# Varying a minibinder against a Bacillus glutaredoxin family protein

Our target was a glutaredoxin family protein from Bacillus, or possibly one domain of it: MNKQITLYGHNGCSFCVKAKKWFEENRIDYINKDVTDEHARKEFEAYNADGIPLFVIKDNDKQTEEKIIGFTTTKLVEALSK

Our starting design was a minibinder of 75 residues: GPKKTNLVLAVDNEEAGAVALVPVLETDSLETLKKKARAGLRRVSKPPKGELFEVRVMDYKKRAYVGPPLIIENQ

Here is the predicted structure of the unmutated complex.
């Protein structure tokens, strides 16, 4: 998969935990950034997202970036199939 | 900009699969917290009018929820 996935969230968020499990079960690599950490929080805030989990999906081939708020498998499958 | 705070409201939205995060002040009244929570929830989804949802306050420095959860109604 030629996509880089970054997840902004924290372990107190059940949807974030579900997303991590889903990525691991499907052998999808991702970068985890905990928004309780000051550095990751600044990155998260720069996206102006209103919630977590925030998925930032960079397509290395197309040089594009997509932002998705919230974990449902439908949203993730659709984003990763493009 | 606005006064920095380590406190955020965390509002679960099952339909969106998301937790809305809304910065709050230690001095915000309960009524202000409820208004901010409703606004935050609406940014991540369109919940039905009258739906009840649970709100918790998160302290980023403690990496923990503080206080009891609040139950609020979407207006």
């Amino acid at each position: 998969m030629n996509k880089q996935i970054t997840l902004y969230g924290h372990n107190g968020c059940s949807f974030c935990v579900k997303a991590k499990k889903w990525f691991e079960e499907n052998r999808i690599d991702y970068i985890n950034k905990d928004v309780t950490d000051e550095h990751a929080r600044k990155e998260f805030e720069a996206y102006n997202a209103d919630g977590i989990p925030l998925f930032v999906i960079k397509d290395n081939d197309k040089q594009t970036e997509e932002k998705i708020i919230g974990f449902t498998t439908t949203k993730l499958v659709e984003a990763l199939s493009k | 900009g606005p006064k920095k705070t380590n406190l955020v409201l965390a509002v679960d939205n099952e339909e969106a699969g998301a937790v809305a995060l809304v910065p709050v002040l230690e001095t915000d009244s309960l009524e202000t917290l409820k208004k901010k929570a409703r606004a935050g929830l609406r940014r991540v989804s369109k919940p039905p009018k009258g739906e009840l949802f649970e709100v918790r306050v998160m302290d980023y420095k403690k990496r923990a929820y503080v206080g009891p959860p609040l139950i609020i109604e979407n207006q």

The structures and outcomes that follow were all computed, so take them as plausible predictions that no experiment has checked.

Let's begin with the site, which consisted mostly of target loops. The binder's second strand lay along them, with G17, V19 and L21 making backbone-to-backbone hydrogen bonds to target F71, I52 and D50, respectively. V19 also rested against target C13 and F15, and L21 against target F44 and I52. In another patch, binder M58, Y60 and R63 covered target H10, T36 and R41.

At each step, a mutation in the binder was compared with the best design so far, which I'll call the incumbent.

## 1. R43D

R43D ranked about the same as the starting design, which stayed the incumbent. The arginine, in the binder's first helix, had leaned against target D50, whereas the aspartate found no lasting contact. You might expect a penalty for reversing a charge near an acidic residue, but the shorter side chain may simply have stayed out of range.

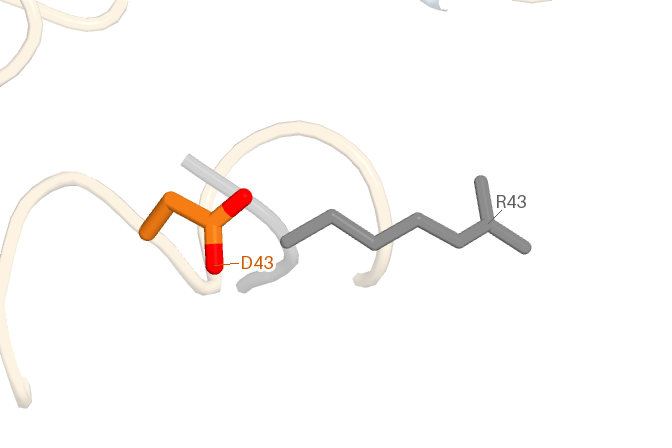
R43D, with the old binder laid onto the new pose, the old side chain gray and the new one orange; target residues, otherwise blue, are too distant to be drawn. The close-ups each come from a single predicted structure, whose polar contacts are dashed; the text follows the consensus of the predictions, so the two can differ.

## 2. G17V

G17V was predicted to weaken binding and was dropped. The glycine, in the second strand, had shared a backbone hydrogen bond with target F71. With valine there, the binder could no longer be placed reliably on the target. A likely reason is that the two backbones approached too closely to admit a branched side chain.

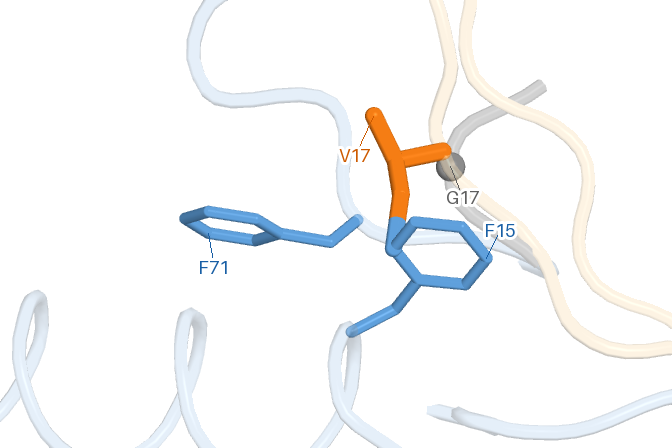
G17V, with target F15 and F71.

## 3. R63G

R63G left predicted binding essentially unchanged and was not kept. From the fourth strand, the arginine had both lain against target T36 and hydrogen-bonded to it. Glycine only grazed that threonine, while binder Y60 picked up a contact with target V35. Either the arginine contributed little or the new contact made up for it.

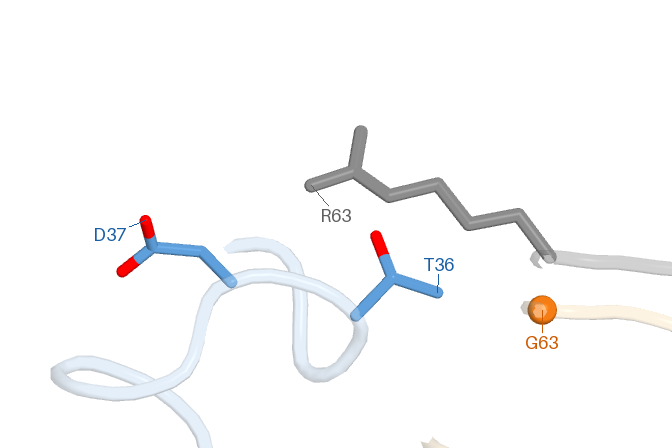
R63G, with target T36 and D37.

## 4. Y60K

Y60K came out level with the incumbent, so the tyrosine stayed. Its ring had reached from a loop to target T36 and R41. Lysine settled on no partner, and binder M58 also lost touch with target H10. That these losses went unpunished suggests the patch was contributing little in this form.

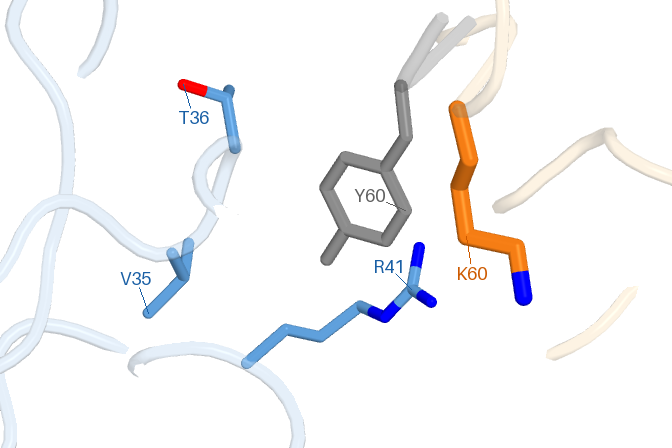
Y60K, with target V35, T36 and R41.

## 5. E31A

E31A made no appreciable difference to the ranking and was left behind. Neither glutamate nor alanine at this position in the first helix engaged the target consistently. Both residues suit a helix, so the swap probably disturbed neither the fold nor the interface.

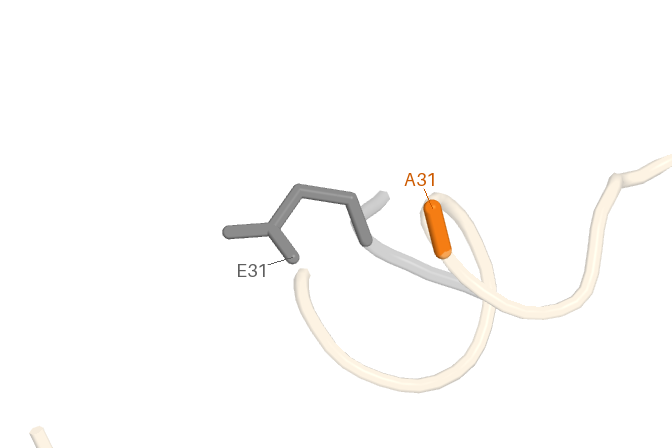
E31A, with no target residue near enough to be drawn.

## 6. A16S

A16S was expected neither to help nor to hurt, and the incumbent stood. This loop residue hydrogen-bonded to target K75 through its backbone, before and after the mutation. A bond of that kind needs no particular side chain, and the added hydroxyl apparently offered nothing more.

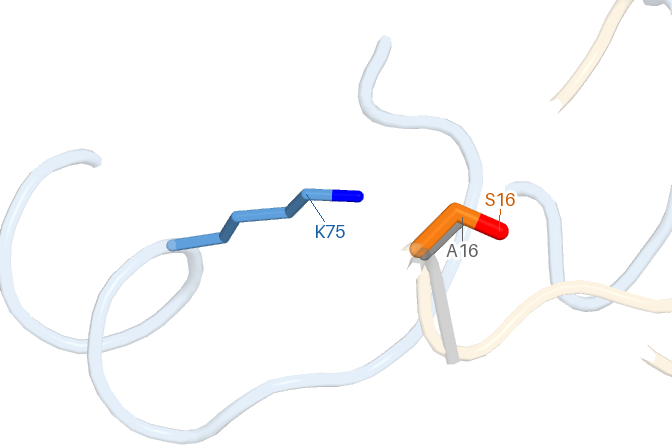
A16S, with target K75.

## 7. G17F

G17F ranked worse, and glycine was retained. Where glycine had bonded to the backbone of target F71, phenylalanine left the complex with no dependable arrangement. Both a branched and an aromatic side chain had now fared badly here. I would infer that the position lacks room, or needs a backbone shape that glycine adopts most easily.

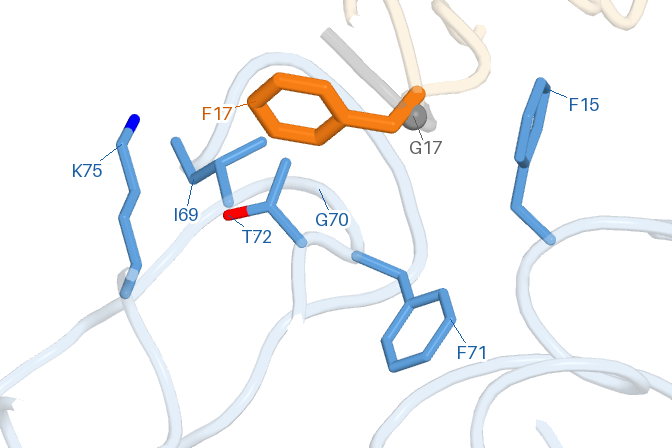
G17F, with target F15, I69, G70, F71, T72 and K75.

## 8. E14W

With E14W, predicted binding was about as strong as before, and the mutation was not adopted. The loop glutamate had rested on target F15, and tryptophan did the same, while binder Y60 again reached target V35. Pairing two aromatic rings looks attractive, but the larger surface brought no evident benefit from this position.

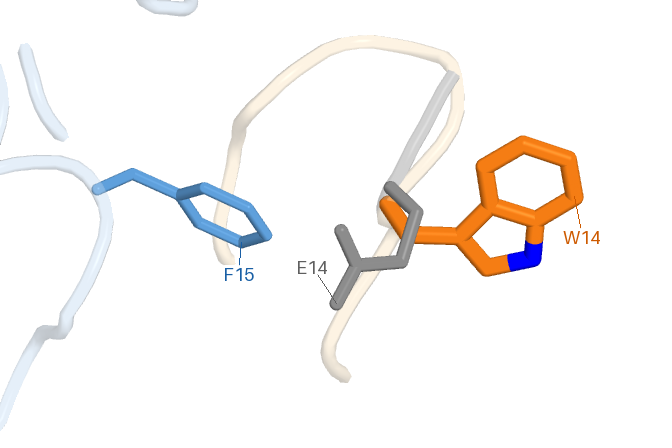
E14W, with target F15.

## 9. N13F

N13F came out behind in the prediction and was discarded. The asparagine, in the first strand, had only brushed target F15, yet with phenylalanine the binder's placement became uncertain. So faint a contact does not explain the result. Perhaps the large, rigid ring disturbed the binder's own structure leading into the second strand.

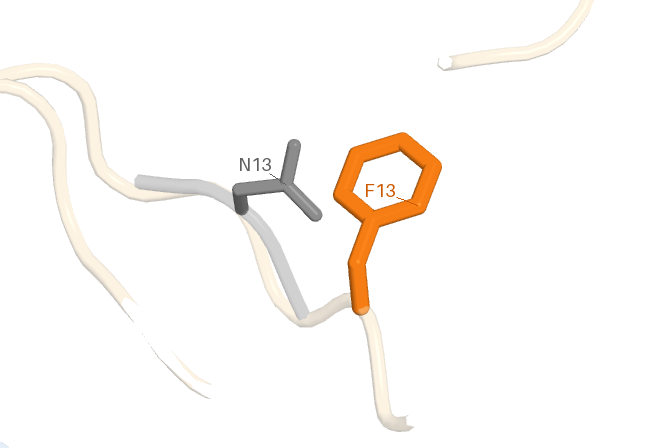
N13F, with the variant laid onto the earlier design's pose and no target residue near enough to be drawn.

## 10. M58F

M58F ranked far better and became the incumbent. The methionine, in the third strand, had touched target H10 alone, whereas phenylalanine lay against both H10 and T36. Elsewhere, binder L21 gained a contact with target G51, and binder Y60 with target V35.

A phenyl ring offers a broad, flat face and has less flexibility to lose on binding than methionine. It plausibly fitted the surface formed by the histidine and threonine, and so seated the rest of the binder more snugly.

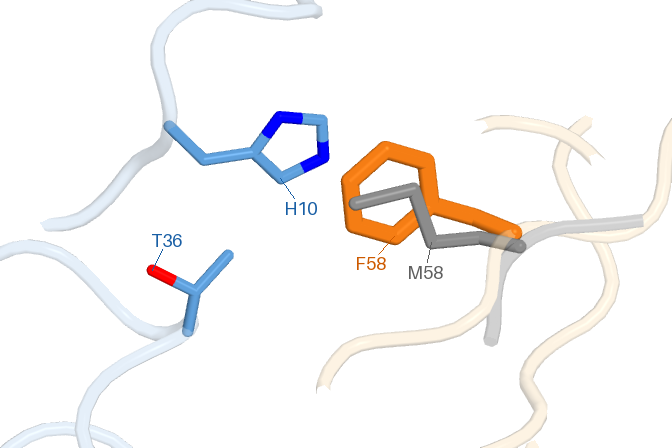
M58F, with target H10 and T36.

## 11. V24I

V24I was predicted to strengthen binding and was carried forward with M58F. Neither residue at this loop position held a contact with the target, although a salt bridge appeared between binder K4 and target E45. The extra methylene may have adjusted packing within the binder, but the contacts leave the cause unsettled.

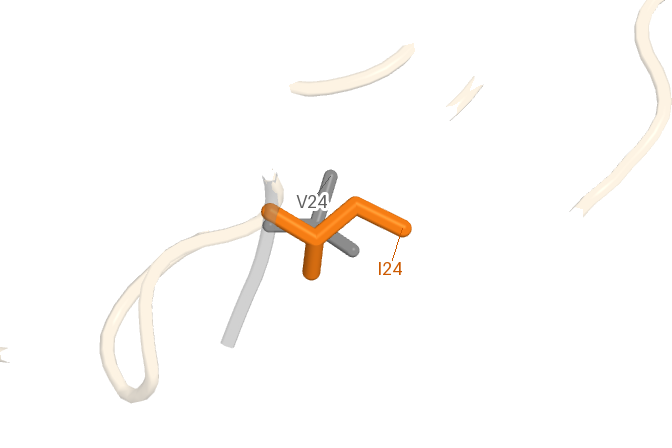
V24I, with no target residue close enough to show.

## 12. R63K

R63K ranked alongside the incumbent, which kept its arginine. In this comparison, both side chains simply lay against target T36. Each has a long aliphatic stem and a positive tip, so lysine presumably did the same modest job.

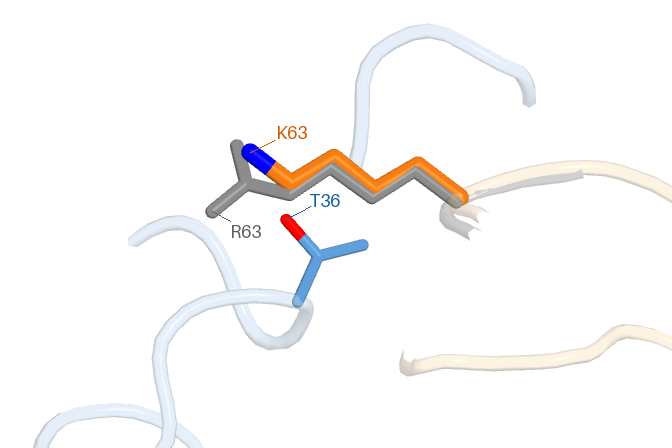
R63K, with target T36.

## 13. F58Q

With F58Q, predicted binding was far weaker, and the phenylalanine stayed. The ring's packing against target H10 and T36 gave way to a hydrogen bond from glutamine to H10. Binder R63 gained a salt bridge to target D34, but binder K4 lost its bridge to target E45, and binder Y60 let go of target V35.

Notice that the new polar interactions did not rescue the design. Taken with the methionine result, this suggests that the site rewards a broad nonpolar face more than a flexible chain, polar or not.

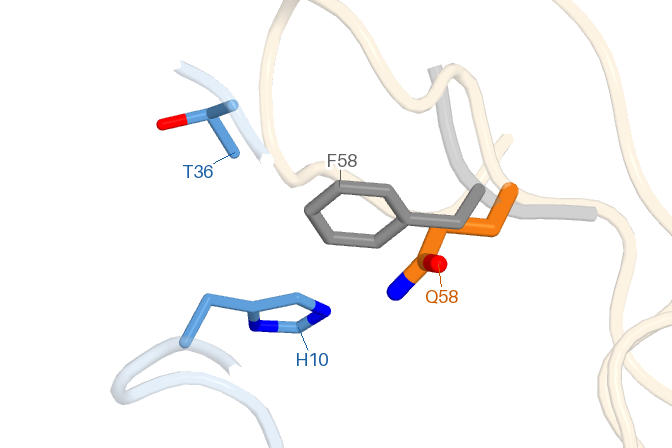
F58Q, with target H10 and T36.

## 14. N13I

N13I came out ahead in the prediction and joined the incumbent. Like asparagine, isoleucine only skimmed target F15. Binder V44 came back into contact with target D50, while the bridge from binder K4 to target E45 disappeared, so that bridge was apparently dispensable.

Direct contacts hardly account for this gain. Isoleucine is branched at its beta carbon and favors strands, so it may have steadied the first strand without the bulk of phenylalanine. Bear in mind, though, that phenylalanine was tried in an earlier design.

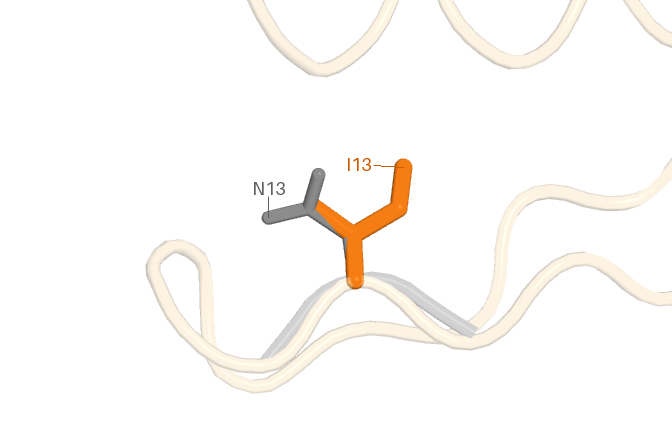
N13I, with no target residue within drawing distance.

## 15. V19L

V19L was expected to help, and it was kept. In the middle of the second strand, leucine preserved valine's contacts with target C13 and F15, along with the backbone hydrogen bond to target I52. It also packed against I52, which valine had not done. Its longer reach probably filled this hydrophobic patch more completely without displacing the strand.

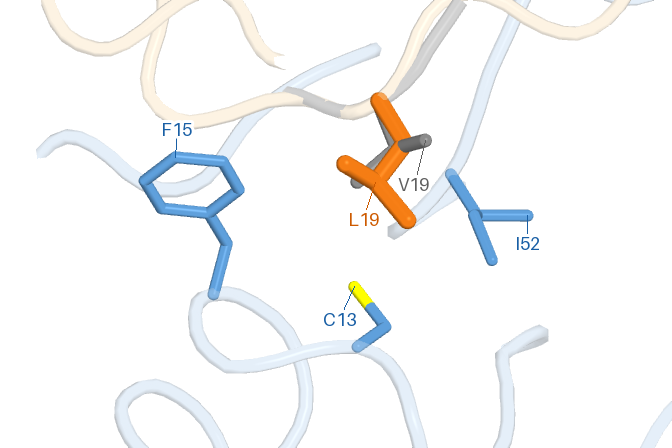
V19L, with target C13, F15 and I52.

## 16. K4R

K4R left the ranking much as it was and was not taken up. Neither lysine nor arginine in this loop kept hold of the target, so the mutation did not restore the salt bridge to target E45. A hydrogen bond appeared between binder N6 and target R41, with no evident benefit.

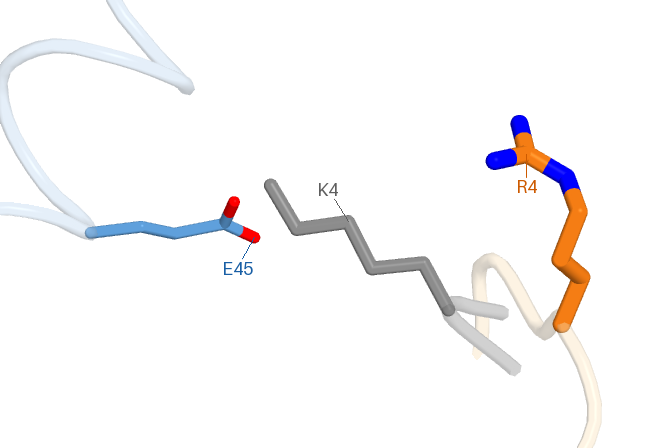
K4R, with target E45.

## What this target wants from a binder

The best design combined N13I/V19L/V24I/M58F and ranked far better than the start, with a confidently predicted interface. Here is its sequence: GPKKTNLVLAVDIEEAGALALVPILETDSLETLKKKARAGLRRVSKPPKGELFEVRVFDYKKRAYVGPPLIIENQ

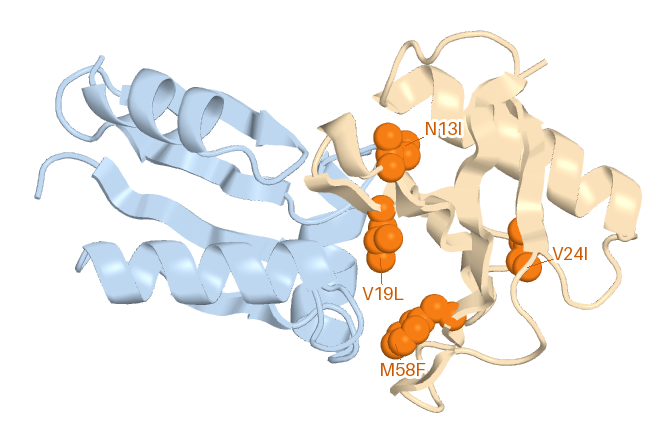
The whole final complex, with the target pale blue, the binder pale orange and the side chains that differ from the start as orange spheres.

So what should you take away? First, the predictions favored a strand that hydrogen-bonds to the backbone of target F71, I52 and D50 through binder positions 17, 19 and 21. They preferred glycine at 17, and leucine over valine at 19, against target C13, F15 and I52. Binder L21 covered target F44, G51 and I52, though it was never varied.

Second, they favored an aromatic ring at binder position 58, across target H10 and T36, where phenylalanine gave the largest gain. Isoleucine at 13 and 24 was also expected to help, perhaps by shaping the binder itself.

The surrounding contacts looked more forgiving. In the final model, binder E14 touched target F15, binder R43 formed a salt bridge with target D50, and binder Y60 and R63 met target T36, yet each had been replaced in earlier designs with little effect. What the predictions argued against was bulk at 17, a large ring at 13, and trading the ring at 58 for a flexible polar side chain, even one that makes a hydrogen bond.